# Mutational analysis of a minibinder against a PadR-like transcriptional regulator

The starting design was a 63-residue minibinder that laid two helices against a bacterial transcriptional regulator of the PadR-like family. All structures and outcomes described here were computed, and none was measured experimentally.

Target sequence: MRTVDFHILLSLLDHQRHGYGIIKEVEAMTSGDVRMGPGTLYGSIKRLINLGLIIESKKRPSAKDDDERRRCYYRVTAAGIKATRAECERLQSLLEIARVKKGPEFTSMVGVG

Starting binder sequence: GNEEISEEDEKELIALKRNFAFWSQRFMRAEREGKSEGEVMKLFDKTKEAYNRLDDFVEKINQ

A model of the two together, with the target as the first chain:
Amino acid sequence: MRTVDFHILLSLLDHQRHGYGIIKEVEAMTSGDVRMGPGTLYGSIKRLINLGLIIESKKRPSAKDDDERRRCYYRVTAAGIKATRAECERLQSLLEIARVKKGPEFTSMVGVG
Amino acid sequence: GNEEISEEDEKELIALKRNFAFWSQRFMRAEREGKSEGEVMKLFDKTKEAYNRLDDFVEKINQ
């Protein structure tokens, strides 16, 4: 899975977000390491919709003004949840390989098996 | 695949790319400078409009 696609899917696991909300959540999840530009964001959104992993949502959160009501929100599909879980499992397997080769402290993950 | 495009289509593509870059840069600058969420969101909405116009045109010329 492309890293940007995985970040967007992760950002949508808890609730739907509009495009700017996705950018901010990915930045927060990665402690500022990932700051998507709009072109990267919408290129990925188009790809994820074409793959059936996210959809545009007709329902919006409680909006404070008309601008928020008109914004397009995205939500993860059942297929998107499944794909996100599979990518998490793939990454966990790679993490375990690294730990087997260099020792459990290689990745600095505390309390993760 | 690659499609041959007219000189007119090339000029329009360049103009749409420049318009998208204009709004994208203003959005990212406003974000970097800590402008209000309302100001940043309005610039983001303009950037989305510019992206959609560019993407729609690219789809059209690739048909």

From the binder's first helix, Phe20 rested on target Pro38 and Gly39, Phe27 on Tyr20 and Pro38, and Met28 on Pro38. Binder Glu31 formed a salt bridge with target Lys24 but also lay near the like charge of target Glu27.

On the second helix, Phe44 sat among target Gly19, Tyr20, Ile23, Pro38, Leu41 and Tyr42. Around it, binder Val40 touched target Tyr20, Met41 lay against target His18, Tyr20 and Arg71, and Thr47 met target Pro38. Binder Lys48 and Tyr51 both leaned on target Tyr42. Salt bridges joined binder Asp45 to target Arg71, and binder Asp55 and Glu59 to target Lys46.

Each design below was made from, and compared with, the best design up to that point, termed the parent. All mutations were in the binder.

## 1. Tyrosine in place of Phe20 and glutamate in place of Asp45

With tyrosine in place of Phe20 and glutamate in place of Asp45, the design was predicted to bind far more weakly. No reliable bound arrangement emerged, so the new contacts could not be read. The added hydroxyl may have been hard to accommodate near target Pro38 and Gly39, or the longer acid may have paired poorly with target Arg71, but the two effects were not separated.

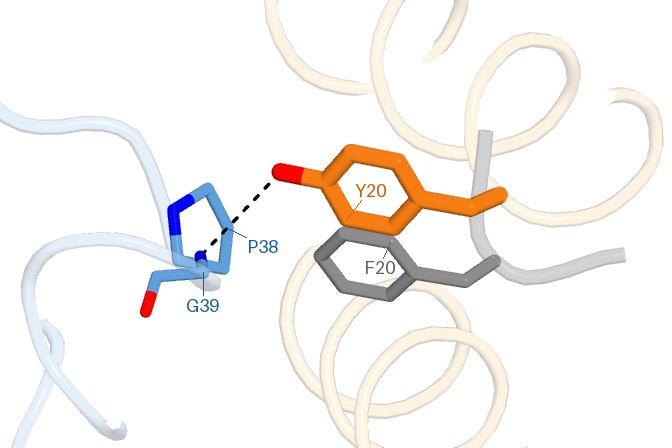
Tyrosine (orange) in place of binder Phe20 (gray), with target Pro38 and Gly39 in blue. Here and below, any dashes link polar atoms that lie close in one sampled model; the description keeps to bonds found in a majority of the models.

## 2. Histidine in place of Phe27

Histidine in place of Phe27 made the modelled interaction much weaker. The phenyl ring had spanned target Tyr20 and Pro38, whereas the mutant could not be placed on the target with confidence. Histidine is aromatic too, but smaller and more polar, which suggests that this patch needs a hydrophobic face.

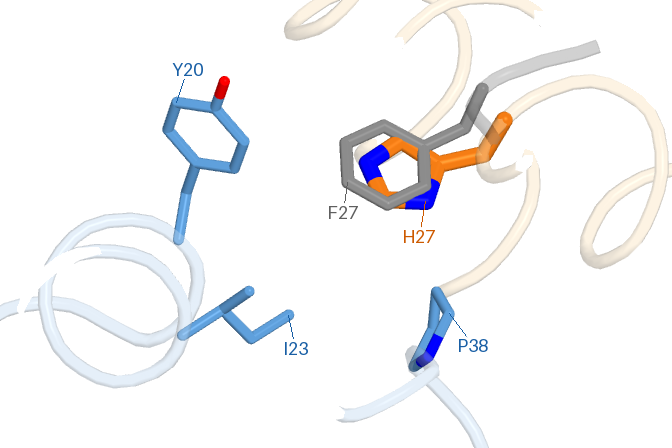
Histidine in place of binder Phe27, beside target Tyr20, Ile23 and Pro38.

## 3. Isoleucine in place of Phe27 and Phe44

A design with isoleucine in place of both Phe27 and Phe44 was predicted to bind much more weakly. Both rings had touched target Tyr20 and Pro38, and without them no dependable complex was obtained. Isoleucine is hydrophobic but short and branched next to the backbone, so it may have fitted poorly at either site or both.

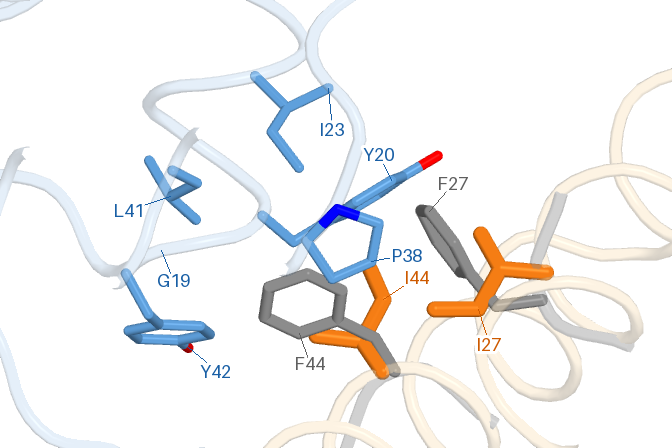
Isoleucine in place of binder Phe27 and Phe44, superposed on the parent's pose, with target Gly19, Tyr20, Ile23, Pro38, Leu41 and Tyr42.

## 4. Tryptophan in place of Tyr51

The modelled interaction got stronger with tryptophan in place of Tyr51. The tyrosine had rested only on target Tyr42, while the tryptophan kept that contact and also reached target Lys46. The larger indole probably covered more surface, including the hydrocarbon stem of the lysine. This design became the parent.

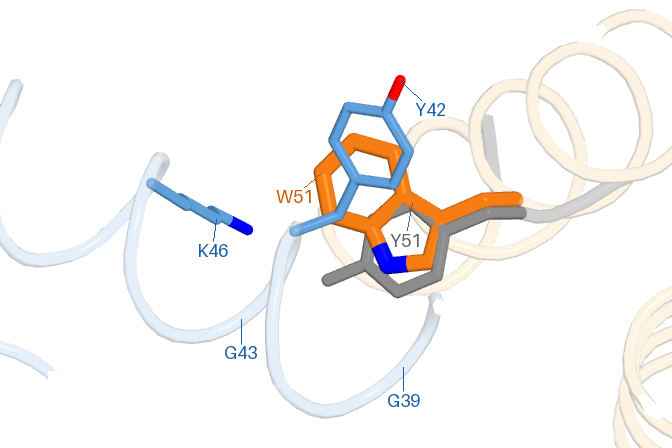
Tryptophan in place of binder Tyr51, with target Gly39, Tyr42, Gly43 and Lys46.

## 5. Asparagine in place of Asp45 and glutamate in place of Asp55

Asparagine in place of Asp45, together with glutamate in place of Asp55, left the modelled interaction far weaker. In this parent Asp45 had no consistent partner, and the asparagine only grazed target Asp67. Asp55 had both nestled against target Lys46 and paired with its charge, whereas glutamate kept only the salt bridge. Looser packing there and the lost charge at position 45 could each have contributed.

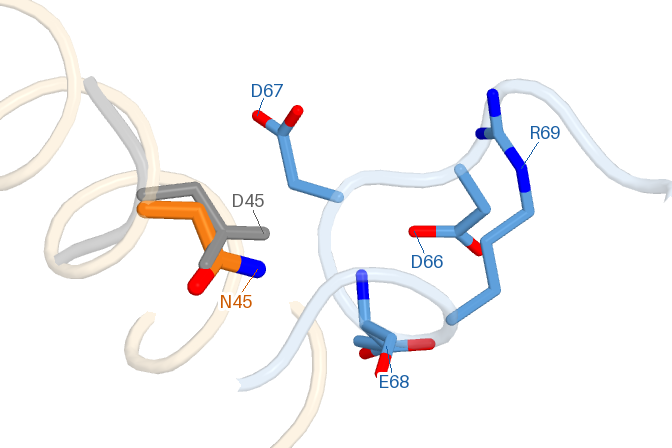
Asparagine in place of binder Asp45, near target Asp66, Asp67, Glu68 and Arg69.

## 6. Arginine in place of Lys42

Arginine in place of Lys42 left predicted binding essentially unchanged. Neither side chain engaged the target consistently, and the positive charge was preserved. The mutation was not retained.

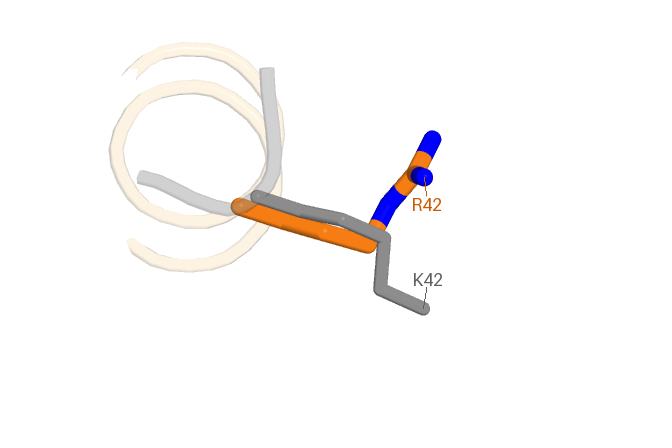
Arginine in place of binder Lys42, with no target residue close enough to show.

## 7. Lysine in place of Arg53

With lysine in place of Arg53, the design was predicted to bind about as tightly as the parent. This exchange of basic residues also lay outside the contact surface, and the parent was kept.

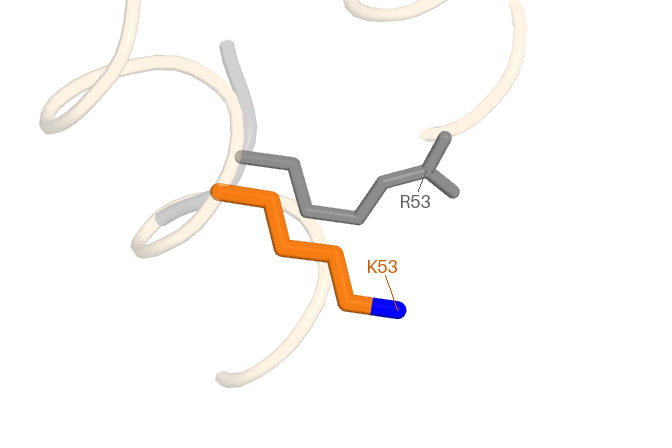
Lysine in place of binder Arg53, with no target residue in range.

## 8. Asparagine in place of Asp45

On its own, asparagine in place of Asp45 weakened the modelled interaction. The amide formed a hydrogen bond to target Asp67 where the aspartate had lacked a steady partner, so the contacts do not explain the loss. The negative charge may have been useful near target Arg71, its partner in the starting design. The drop was smaller than in design 5, suggesting that glutamate at position 55 had added to the cost there.

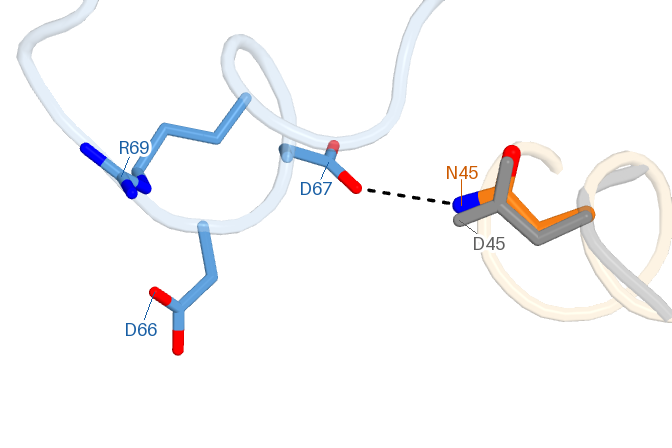
Asparagine in place of binder Asp45, with target Asp66, Asp67 and Arg69.

## 9. Tryptophan in place of Val40

The design carrying tryptophan in place of Val40 was predicted to bind far more weakly. Valine had fitted against target Tyr20, and the mutant yielded no trustworthy binding mode. There was probably too little room here for the indole that had suited position 51.

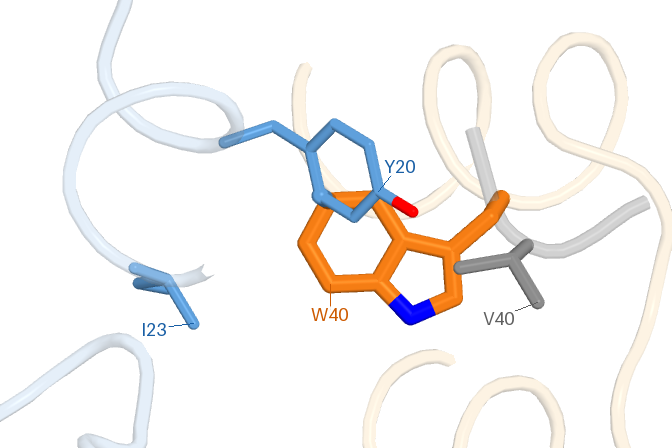
Tryptophan in place of binder Val40, next to target Tyr20 and Ile23.

## 10. Isoleucine in place of Glu39

Isoleucine in place of Glu39 made no appreciable difference to the modelled interaction. Although adjacent to Val40, this position made no lasting target contact with either residue, so the added hydrophobic surface presumably had nothing to cover. Glu39 was kept.

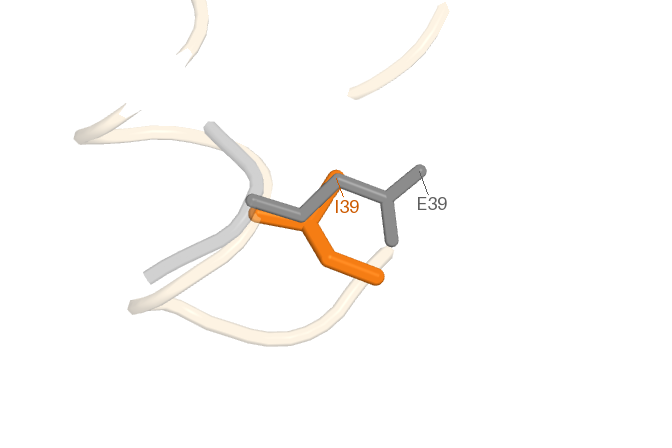
Isoleucine in place of binder Glu39, with no target residue near enough to draw.

## 11. Serine in place of Phe20

The modelled interaction got much weaker with serine in place of Phe20. The ring had covered target Pro38 and Gly39, and the mutant had no well-defined position on the target. Proline and glycine offer a shallow surface on which a flat ring can lie, and a small polar side chain probably left it bare.

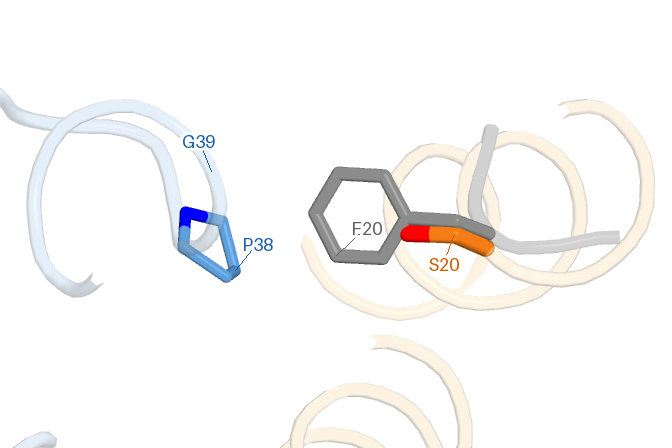
Serine in place of binder Phe20, opposite target Pro38 and Gly39.

## 12. Lysine in place of Asp55

Lysine in place of Asp55 gave a design predicted to bind more weakly. Both the packing and the salt bridge with target Lys46 disappeared, and the new lysine found no steady partner. The charge reversal most likely turned a local attraction into a repulsion.

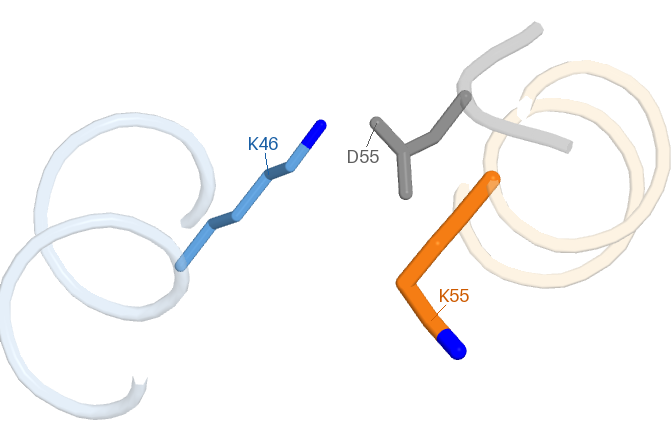
Lysine in place of binder Asp55, with target Lys46.

## 13. Phenylalanine in place of Trp51

With phenylalanine in place of Trp51, the modelled interaction became far weaker. The smaller ring still touched target Tyr42 but no longer reached target Lys46. Tyrosine had shown the same limitation, supporting the inference that tryptophan's advantage lay in spanning both residues.

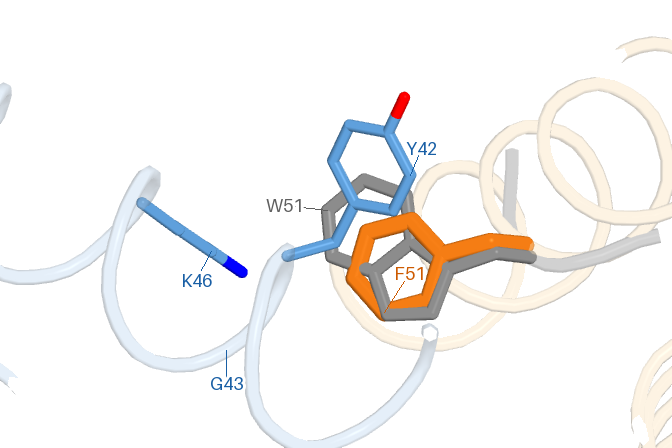
Phenylalanine in place of binder Trp51, beside target Tyr42, Gly43 and Lys46.

## 14. Leucine in place of Phe20 and methionine in place of Glu49

A design combining leucine in place of Phe20 with methionine in place of Glu49 was predicted to bind more weakly. Leucine did not maintain the contacts with target Pro38 and Gly39, and position 49 had no regular partner before or after. Elsewhere, binder Met28 came away from target Pro38, and binder Glu31 gained a hydrogen bond to target Tyr20. Loss of the ring is the likelier cause, given design 11, although the leucine was not tested alone.

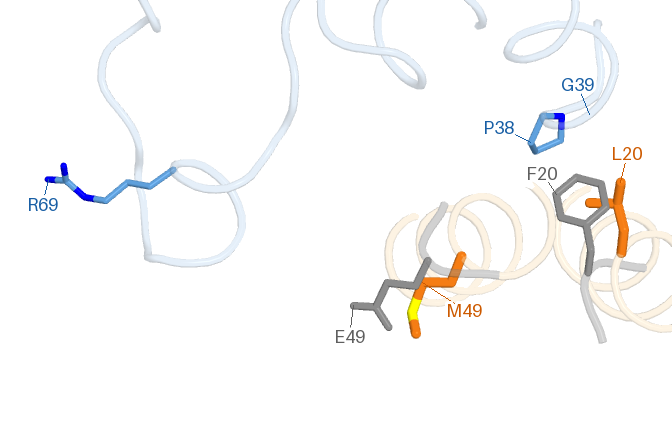
Leucine in place of binder Phe20 and methionine in place of Glu49, with target Pro38, Gly39 and Arg69.

## 15. Glycine in place of Ser24

Glycine in place of Ser24 made the modelled interaction weaker. Both residues only brushed target Pro38, and binder Glu31 gained a hydrogen bond to target Tyr20, so the contacts offer no clear explanation. Glycine's flexibility may have destabilized the helix between binder Phe20 and Phe27.

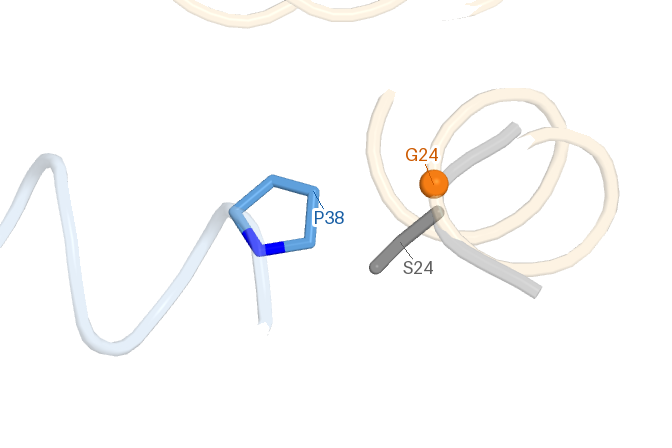
Glycine in place of binder Ser24, near target Pro38.

## 16. Glycine in place of Phe44

With glycine in place of Phe44, the binder was predicted to bind far more weakly. In the parent this ring touched target Gly19, Tyr20, Ile23, Leu41 and Tyr42, and its removal left no credible bound structure. Glycine probably opened a cavity at the centre of the interface and may also have loosened the helix.

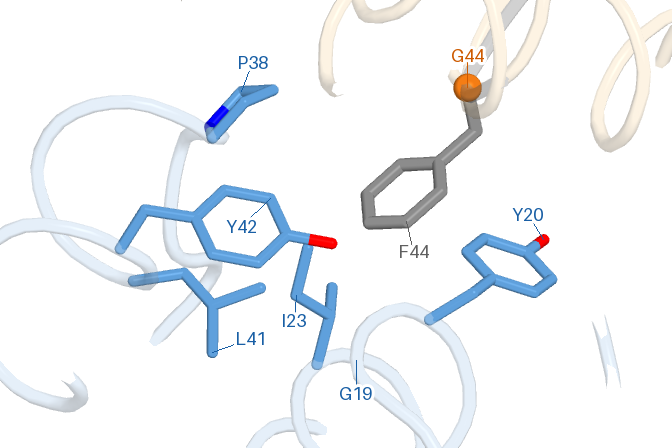
Glycine in place of binder Phe44, superposed on the parent's pose, with target Gly19, Tyr20, Ile23, Pro38, Leu41 and Tyr42.

## 17. Valine in place of Asn52

Valine in place of Asn52 gave a design predicted to bind more tightly. Neither residue held a steady contact with the target. Elsewhere, binder Glu31 gained a hydrogen bond to target Tyr20, while binder Phe27 and Met28 lost contacts with target Ile23 and Pro38, respectively. The same hydrogen bond had appeared in designs 14 and 15, which fared worse, so the contacts do not account for the gain. This design, carrying Trp51 and Val52, became the parent.

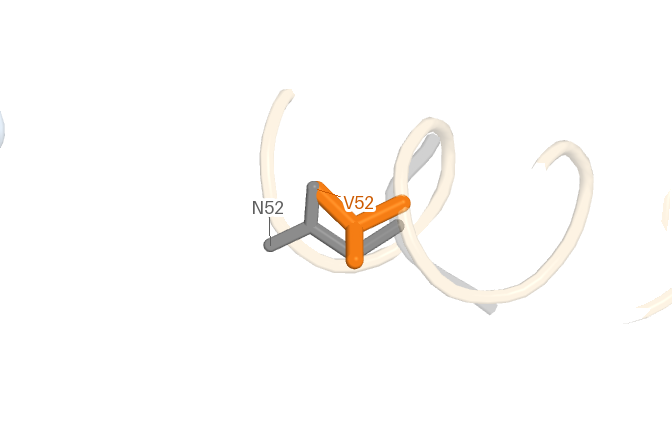
Valine in place of binder Asn52, with no target residue close enough to appear.

## 18. Leucine in place of Phe44 and histidine in place of Lys48

Leucine in place of Phe44, together with histidine in place of Lys48, strengthened the modelled interaction. Leucine kept the contacts with target Tyr20, Pro38 and Tyr42 but gave up Gly19, Ile23 and Leu41. Histidine lay against target Tyr42, as the lysine had. Binder Phe27 regained target Ile23, Met28 returned to target Pro38, and Glu37 settled against target Tyr20, while the Glu31 hydrogen bond was lost.

A more compact hydrophobic residue may have let its neighbours approach the target, and the histidine ring may have suited the tyrosine, but neither mutation can be credited alone. Both were carried into the new parent.

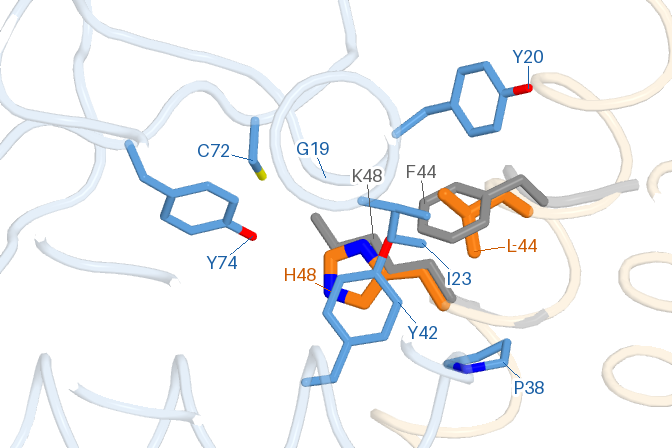
Leucine in place of binder Phe44 and histidine in place of Lys48, with target Gly19, Tyr20, Ile23, Pro38, Tyr42, Cys72 and Tyr74.

## 19. Arginine in place of Leu44

The design with arginine in place of Leu44 was predicted to bind much more weakly. Leucine had sat among target Tyr20, Pro38 and Tyr42, and the mutant could not be positioned reliably. Burying a long, charged side chain among these rings was probably too costly, and Leu44 was retained.

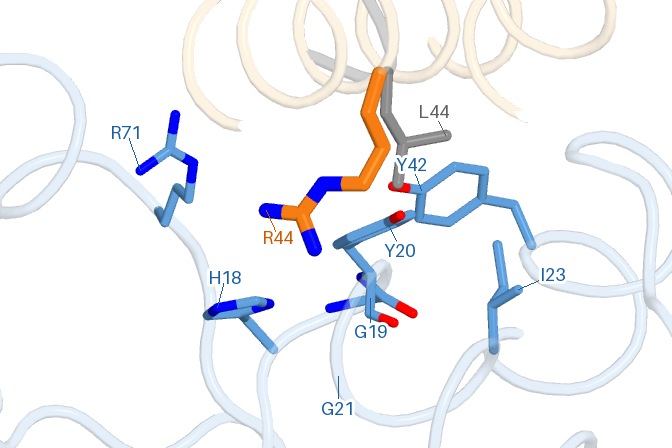
Arginine in place of binder Leu44, superposed on the parent's pose, with target His18, Gly19, Tyr20, Gly21, Ile23, Tyr42 and Arg71.

## The final design and what the target favors

Design 18 was the best overall, differing from the start by Leu44, His48, Trp51 and Val52. It was predicted to bind far more tightly than the starting design, and its interface was modelled with confidence.

Final binder sequence: GNEEISEEDEKELIALKRNFAFWSQRFMRAEREGKSEGEVMKLLDKTHEAWVRLDDFVEKINQ

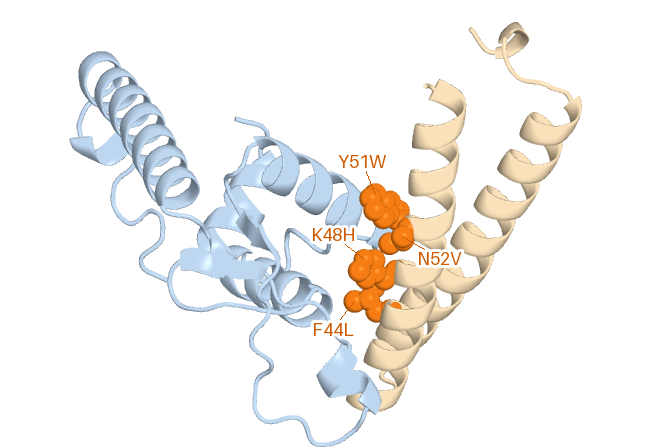
The final complex, with the target in pale blue, the binder in pale orange and the side chains that differ from the start as orange spheres.

The predictions favored hydrophobic cover over target Tyr20, Pro38, Gly39 and Tyr42. On the binder, this meant phenylalanine at positions 20 and 27, a compact residue such as valine at 40, and a substantial nonpolar side chain at 44, where leucine paired with His48 did best. Tryptophan was preferred at 51, bridging target Tyr42 and Lys46, and valine was preferred at 52 for reasons that remained unclear. At the edges, the predictions favored aspartate at 45 near target Arg71 and at 55 against target Lys46, which also paired with binder Glu59.

They disfavored small or polar replacements for the first helix's contacting rings, glycine at 24 or 44, tryptophan at 40, a positive charge at 44 or 55, and neutralizing Asp45. The mutations tried at 39, 42 and 53, outside the contact surface, made little predicted difference.